# Fitting a nanobody to a DUF5067 protein

Exposed methionines and other oily side chains share this site with charges and open stretches of backbone. A binder faces the problem of covering the oily parts while replacing the hydrogen bonds that the polar parts make with water. The target is a DUF5067 domain-containing protein from Bifidobacterium psychraerophilum, possibly just one domain of it, and the binder is a 125-residue nanobody. Every structure and binding outcome here is a computational prediction, with nothing measured.

Target sequence: MSAGHVKVVSMQKTANDYEGKATVMVTYEWTNTGSDTMFMSAFDFKAFQNGTSLGTAIYTDNPQGYDGEAQMKTIKKGVKQTVQAAYVLSDQTSPVSVEVSDFIGGSNKIAKEFTL

Starting nanobody: QVQLVETGGGLVQAGGSLRLSCAASGRIVKVLVMAWFRQAPGTEREFVALIDIRGNIQYADSVKGRFVISRDNDKNMAYLQMNSLKSEDTAIYYCGAKVLTRDSDTGEPYFYRYWGQGTQVTVSS

The predicted pose of the binder on its target:
Amino acid sequence: MSAGHVKVVSMQKTANDYEGKATVMVTYEWTNTGSDTMFMSAFDFKAFQNGTSLGTAIYTDNPQGYDGEAQMKTIKKGVKQTVQAAYVLSDQTSPVSVEVSDFIGGSNKIAKEFTL
Amino acid sequence: QVQLVETGGGLVQAGGSLRLSCAASGRIVKVLVMAWFRQAPGTEREFVALIDIRGNIQYADSVKGRFVISRDNDKNMAYLQMNSLKSEDTAIYYCGAKVLTRDSDTGEPYFYRYWGQGTQVTVSS
Repeated sequence: MSAGHVKVVSMQKTANDYEGKATVMVTYEWTNTGSDTMFMSAFDFKAFQNGTSLGTAIYTDNPQGYDGEAQMKTIKKGVKQTVQAAYVLSDQTSPVSVEVSDFIGGSNKIAKEFTL
Repeated sequence: QVQLVETGGGLVQAGGSLRLSCAASGRIVKVLVMAWFRQAPGTEREFVALIDIRGNIQYADSVKGRFVISRDNDKNMAYLQMNSLKSEDTAIYYCGAKVLTRDSDTGEPYFYRYWGQGTQVTVSS
């Protein structure tokens, strides 16, 4: 990854969203290797079920362990950060495929699949 | 739907300057990143510059010190001031953006990457 080193650490089912839909929280870890930036700017990160992208979960109250602000905090070169993203499940049985790629382009992409 | 429209391209003499603009419009909650890429004939699209909603900026090494990116968050605009232009800067310049939008059917928020149609910049020697 041109903006930094990133890995998909874990996924867990967590609180329902504000409409009562089931969700998962994905934890990422990254180290910024370049200029000051934030996770949201450095990477495109997505989740899929059955080949269809999942929407971003919105909560009335954030579940434990979910820091909704982390994705948009500027970090300096060499700093390591843990961030979370939450997704609305389209079903509760199919695997979830998580993908991360560089925003600025290139062919680098990482993917990890999780069972529910 | 979100649209990105580039303006300001044209023909300019080497050593001259141009200012490109990118306007984002449509179904937008927030524009998180605005960026410029370029592609010359027979080459791959290459990154030029980006600016995010927090004001963090990156440049490709080939343009550092000559190009300046800026944005107007309220108008969802980004600008690229290109100074000391060289013949190797000749390319189609594309605006790209990462946008928080909402699905028109479900109302669910998601982040999506959009591209403009491009504007030609030609630097003559």

Numbering runs sequentially along each chain and follows no antibody scheme. All edits are in the binder, whose three binding loops are CDR1, CDR2 and CDR3. Each step is compared with the baseline, the best design up to that point.

## CDR2 and the base of CDR3

In CDR2, Arg54 lies against target Met38 and hydrogen-bonds to the backbone of target Met72. Does p.Arg54Val weaken the interaction? No, predicted binding is essentially unaffected, and the baseline stands. Valine keeps the Met38 contact without the hydrogen bond, which suggests that this bond adds little.

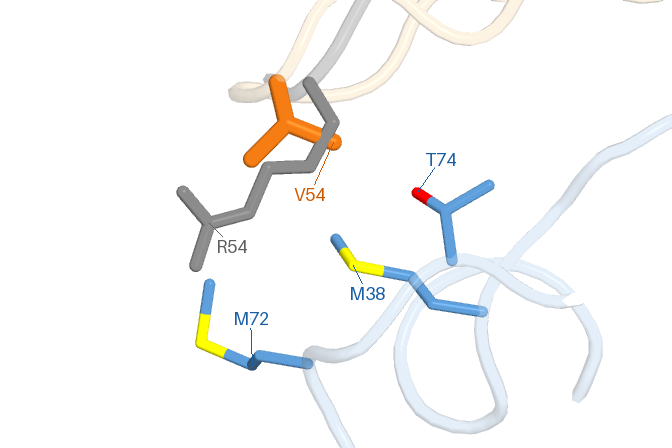
The p.Arg54Val edit near target Met38, Met72 and Thr74, with the old side chain gray, the new one orange and target residues blue. Throughout, dashed lines are the polar contacts of just the one model drawn; some don't hold up in repeat predictions, and the text doesn't count them.

Arg113 in CDR3 forms a salt bridge with target Asp44 and meets target Phe103 through both packing and a hydrogen bond to its backbone. Could p.Arg113Tyr give a tighter hold? No, the predicted hold is far looser, and the edit is dropped. The binder cannot be placed reliably. Tyrosine probably cannot replace a group that both pairs with an acid and donates hydrogen bonds.

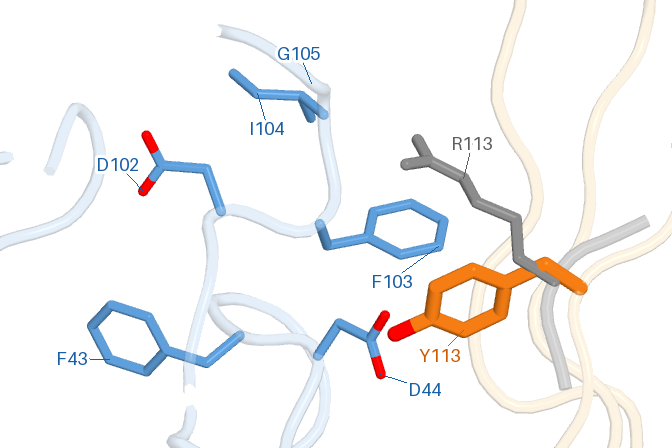
The p.Arg113Tyr edit beside target Asp44, Phe103 and Ile104.

Asn56 in CDR2 rests against target Asp36 and Thr37 and hydrogen-bonds to target Thr74. What is the expected effect of p.Asn56Ser? It is expected to diminish binding greatly and is not kept. No dependable arrangement of the complex emerges. Serine is also polar, but may be too short to reach the same partners.

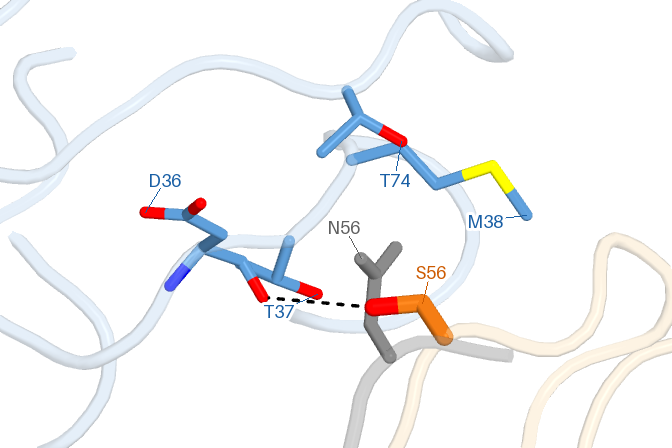
The p.Asn56Ser edit with target Asp36, Thr37 and Thr74.

Leu50 in CDR2 touches target Phe103. How is p.Leu50Ile likely to compare with the baseline? Predicted binding is impaired, so leucine stays. Isoleucine contacts both Phe103 and target Ile104, while binder Ala35 loses touch with Phe103. Branching closer to the backbone may disturb the fit around that ring, though the contacts alone do not settle it.

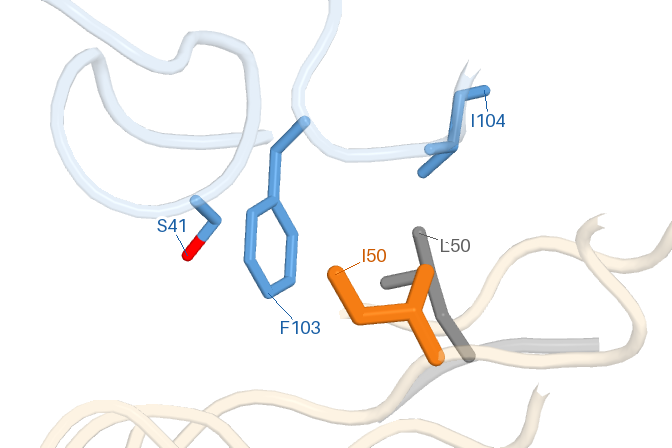
The p.Leu50Ile edit next to target Ser41, Phe103 and Ile104.

## CDR1 and the polar contacts

Leu32 in CDR1 sits against target Met40 and Met72. Does p.Leu32Pro weaken the interaction? No, the predicted interaction tightens, and this design becomes the baseline. Proline retains only the Met40 contact, so added contact does not explain the gain. Its ring restricts the backbone and may hold the loop in a suitable shape.

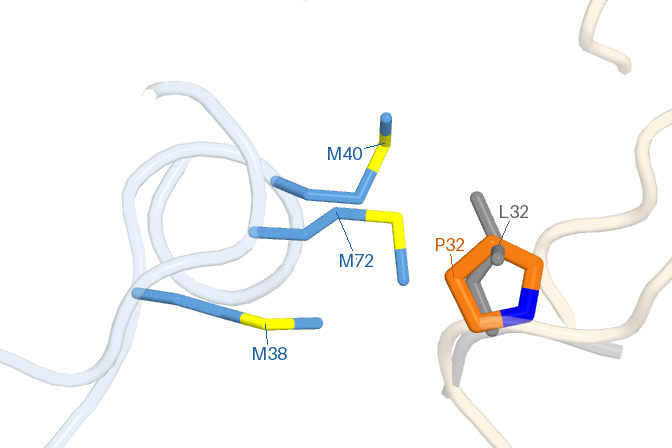
The p.Leu32Pro edit near target Met38, Met40 and Met72.

Asp52 in CDR2 touches target Met38 and hydrogen-bonds to target Ser41, while Arg113 engages target Asp44 and Phe103. Could p.Asp52His together with p.Arg113Lys tighten the hold? No, the computed hold is much looser, and both are discarded. The binder's placement becomes uncertain. Histidine changes size and charge, and lysine keeps the charge but lacks arginine's broad, flat hydrogen-bonding group. Either or both could be responsible.

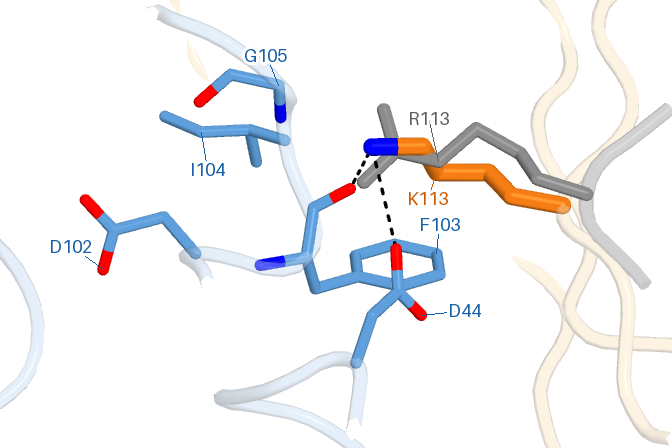
The p.Arg113Lys edit with target Asp44, Asp102 and Phe103.

Asn56 now nestles against target Asp36, Thr37 and Thr74, still hydrogen-bonded to the last. What should we expect from p.Asn56Tyr? Binding is expected to fall sharply, so asparagine remains. Again, no trustworthy placement is found. With both a smaller and a larger replacement faring badly, this polar loop of the target seems to need the amide's particular length and geometry.

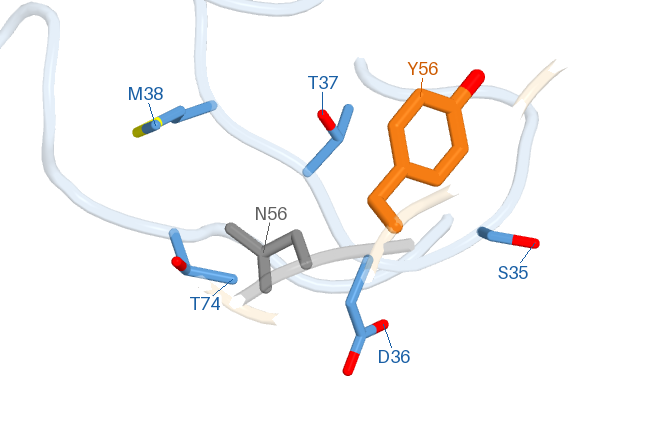
The p.Asn56Tyr edit beside target Asp36, Thr37 and Thr74.

## Along CDR3

Phe111 contacts target Met40, and its neighbour Tyr112 has no lasting partner on the target. How is p.Phe111Tyr combined with p.Tyr112Asp likely to compare with the baseline? Predicted binding is greatly improved, and both edits are carried forward.

Tyr111 stays against Met40, and Asp112 forms a salt bridge with target Lys46. Elsewhere, binder Glu108 comes against target Gly55 and hydrogen-bonds to its backbone, while binder Ala35 leaves target Phe103. The charge pair or a resettling of the loop could contribute, but this step cannot divide the credit between the edits.

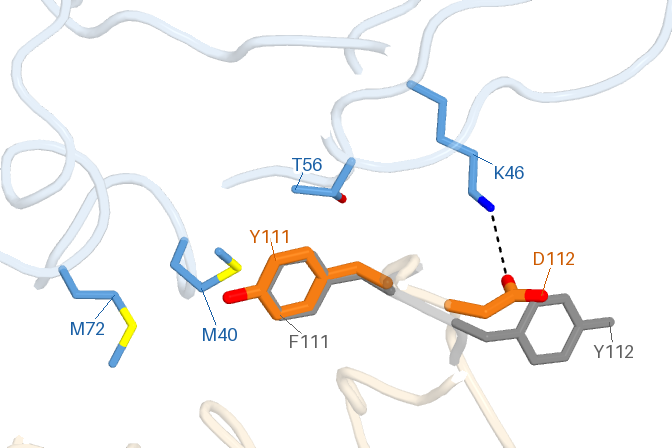
The p.Phe111Tyr and p.Tyr112Asp edits with target Met40, Lys46 and Thr56.

Arg102 only grazes target Tyr18 and Ile58. Does p.Arg102Thr weaken the interaction? No, it is essentially unaffected in the prediction, and the baseline stays. Threonine makes no persistent contact with the target, so the arginine's glancing touch probably matters little.

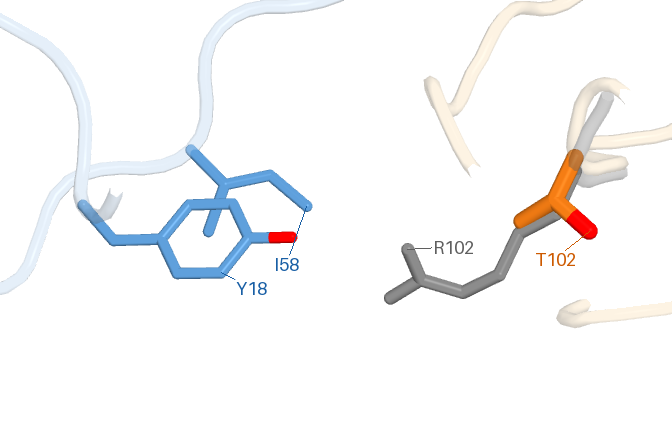
The p.Arg102Thr edit near target Tyr18 and Ile58.

Pro109 leans on target Ile58 and makes a backbone-to-backbone hydrogen bond with target Thr56. Could p.Pro109Tyr give a tighter hold? Yes, a tighter hold is predicted, making this the new baseline.

Tyrosine keeps both contacts, and the changes appear in its neighbours. Binder Glu108 leaves target Gly55 to form a salt bridge with target Lys21 and touch Val88, while binder Tyr110 meets target Leu54. Removing proline's backbone constraint may let this stretch settle more comfortably against the target.

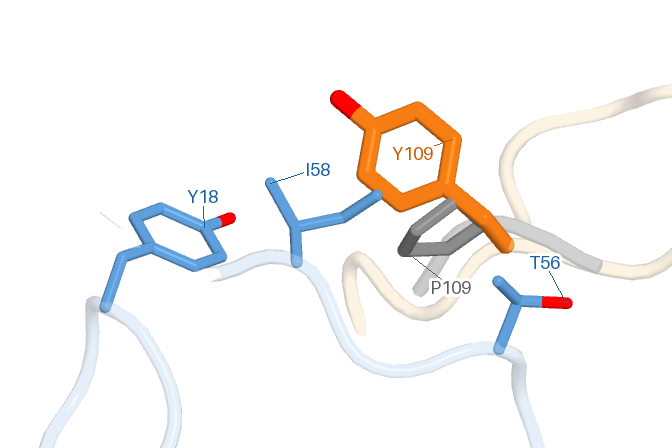
The p.Pro109Tyr edit beside target Tyr18, Thr56 and Ile58.

Tyr111 lies against target Met40, and its backbone now hydrogen-bonds to target Lys46. What is the expected effect of the reversal p.Tyr111Phe? Little or no effect on binding is expected, and tyrosine is retained. Phenylalanine preserves both contacts, so the hydroxyl appears dispensable. This points toward position 112 as the source of the earlier paired gain, although the baseline has changed since then.

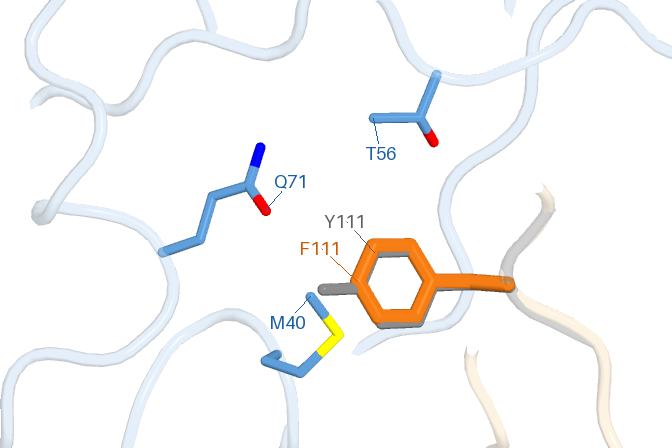
The p.Tyr111Phe edit with target Met40, Thr56 and Gln71.

Tyr109 touches target Ile58 and shares a backbone hydrogen bond with target Thr56. Where is p.Tyr109Met likely to stand against the baseline? Predicted binding is comparable, and the edit is not adopted. The backbone bond survives, while the Ile58 contact disappears, as does that between binder Glu108 and target Val88. An aromatic ring seems unnecessary here, consistent with a role played mainly by the backbone.

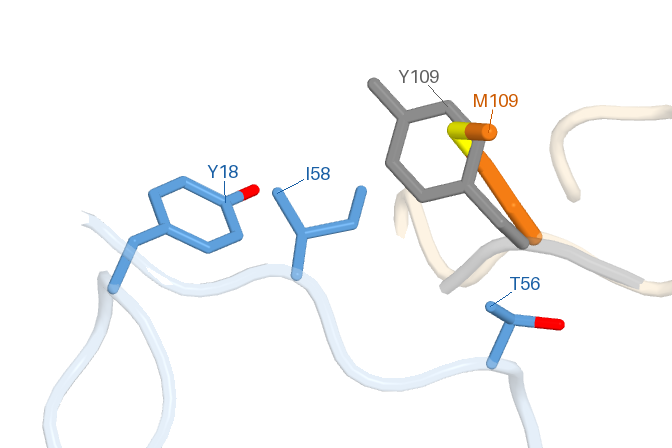
The p.Tyr109Met edit near target Tyr18, Thr56 and Ile58.

## Across the three loops

Val33 in CDR1 touches target Met40, Ser41 and Phe103, and Leu50 in CDR2 touches target Phe103 and Ile104. Does p.Val33Ile with p.Leu50Met weaken the interaction? Yes, it is predicted to weaken, and neither edit is kept.

Ile33 holds on to Met40 and Ser41, Met50 meets only Ser41, and both positions lose Phe103. Binder Phe37 picks up that ring, binder Arg45 replaces Phe47 against target Ile104, and binder Pro32 reaches target Met72. In CDR2, Asp52 loses its hydrogen bond to target Ser41, and Asn56 parts from target Asp36. The altered shapes seem to shift a close-fitting patch, though neither edit can be blamed alone.

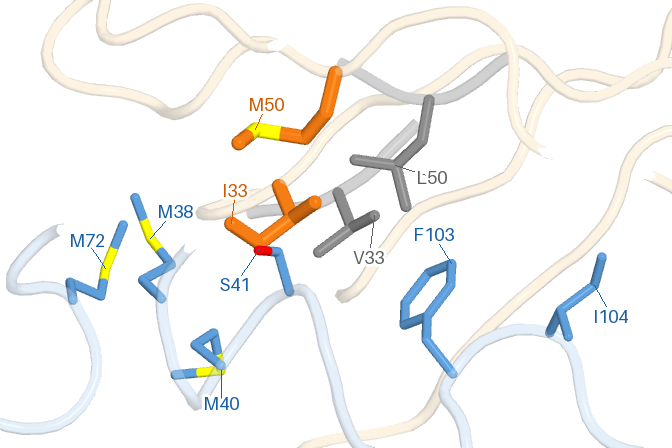
The p.Val33Ile and p.Leu50Met edits among target Met40, Ser41, Phe103 and Ile104.

Back in CDR3, Tyr109 still contacts target Ile58 and the backbone of target Thr56. Could p.Tyr109Phe tighten the hold? No, the predicted hold stays similar, and the baseline is unchanged. Both contacts persist. Since tyrosine, methionine and phenylalanine fare alike, the earlier gain probably owes more to removing proline than to any particular replacement.

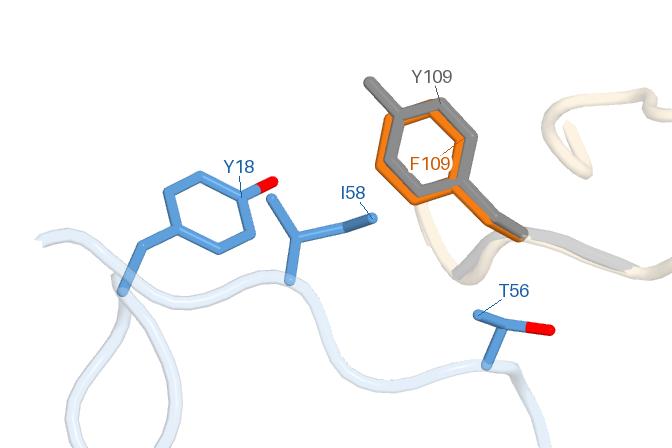
The p.Tyr109Phe edit with target Tyr18, Thr56 and Ile58.

Glu108 in CDR3 pairs with target Lys21 and touches target Val88. What should p.Glu108Asp do to binding? It is expected to make no real difference, so glutamate stays. The shorter acid keeps the salt bridge, loses Val88 and sits near the like charge of target Glu19. Either acid appears to serve, although the lack of an uncharged variant leaves the bridge's value untested.

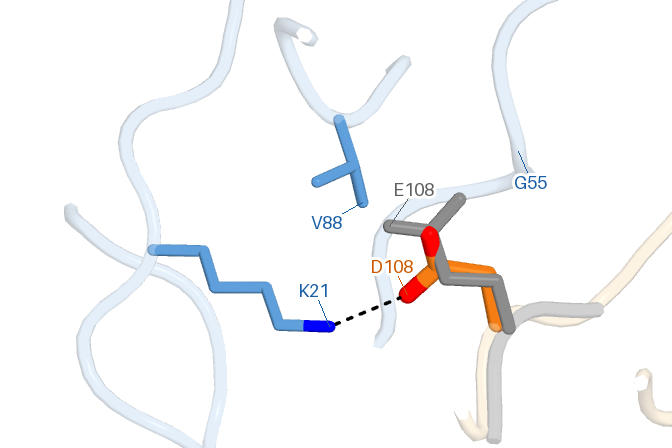
The p.Glu108Asp edit beside target Lys21, Gly55 and Val88.

Pro32 in CDR1 rests against target Met40. How is p.Pro32Lys likely to fare against the baseline? Predicted binding is severely impaired, and proline stays.

Lysine touches both Met40 and target Met72, as leucine does in the starting design, and binder Arg54 also comes against Met72. However, binder Val33 loses Met40, and binder Lys98 loses its salt bridge with target Asp44. Binder Arg113 presses against Asp44 and switches its hydrogen bond from the backbone of target Phe103 to that of Asp102. A flexible, charged residue between the methionines may unsettle this wider network.

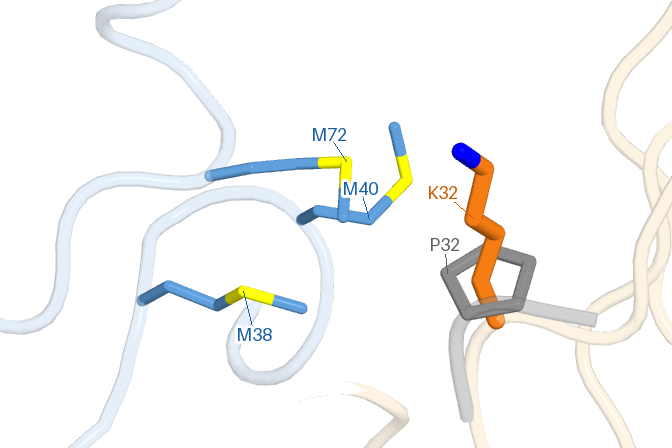
The p.Pro32Lys edit near target Met38, Met40 and Met72.

Asp52 in CDR2 touches target Met38 and hydrogen-bonds to target Ser41. Does p.Asp52Phe weaken the interaction? Yes, it weakens greatly in the prediction, and the edit is set aside.

The ring contacts Met38 and Ser41 but cannot supply the hydrogen bond. Binder Pro32 and Val33 both lose target Met40, and Val33 also loses Phe103. New contacts from binder Phe37, Tyr109 and Arg113, to target Phe103, Tyr18 and Asp44 respectively, do not appear to compensate. Extra bulk probably pushes CDR1 away, which could also apply to the histidine tried here.

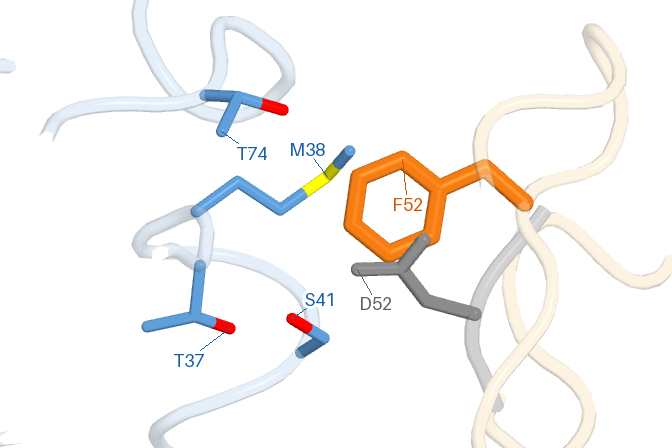
The p.Asp52Phe edit with target Thr37, Met38 and Ser41.

Asp112 in CDR3 forms a salt bridge with target Lys46. Could p.Asp112Trp give a tighter hold? No, the modelled hold stays similar, and aspartate is retained.

Tryptophan finds no stable partner on the target. Binder Asp52 and Tyr110 gain packing against target Ser41 and Ser53 respectively, binder Val33 loses target Met40, and binder Glu108 approaches the like charge of target Asp17. The Lys46 bridge thus looks dispensable in this baseline, and the contacts leave the large gain from the paired edits at 111 and 112 without a full explanation.

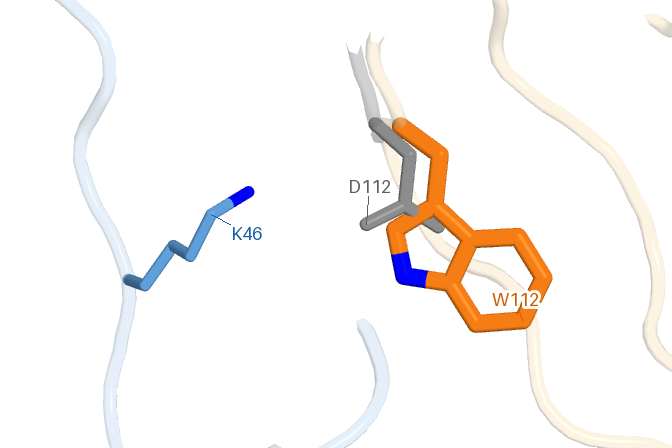
The p.Asp112Trp edit next to target Lys46.

## The resulting design

The best design overall carries p.Leu32Pro, p.Pro109Tyr, p.Phe111Tyr and p.Tyr112Asp. It is predicted to bind far better than the starting nanobody, and its interface is modelled with confidence.

Final sequence: QVQLVETGGGLVQAGGSLRLSCAASGRIVKVPVMAWFRQAPGTEREFVALIDIRGNIQYADSVKGRFVISRDNDKNMAYLQMNSLKSEDTAIYYCGAKVLTRDSDTGEYYYDRYWGQGTQVTVSS

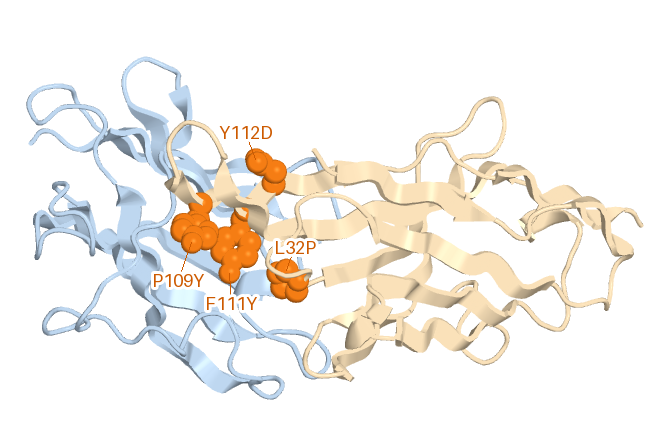
The whole final complex, with the target pale blue, the binder pale orange and the side chains that differ from the start as orange spheres.

## What this target wants from a binder

The predictions favor a close-fitting nonpolar patch around target Met40, Phe103 and Ile104. The binder supplies it with Pro32, Val33 and Leu50, supported by an aromatic ring at 111 and by framework Phe37 and Phe47, neither of which is edited here.

They also favor precise polar partners: binder Arg113 for target Asp44 and the Phe103 backbone, binder Asp52 for target Ser41, and binder Asn56 for target Thr74. Binder Lys98 joins Asp44 to the backbone of target Met40 and Phe43, though no step tests it directly.

Along CDR3, the predictions prefer tyrosine, phenylalanine or methionine to proline at 109, with the backbone bonded to target Thr56. Either acid suits 108, opposite target Lys21, and positions 54, 102 and 112 tolerate very different side chains in the baselines tested.

The changes to avoid, on these predictions, are lysine at 32, bulk at 52, a shorter or bulkier residue at 56, replacing Arg113, and reshaping the side chains around target Phe103.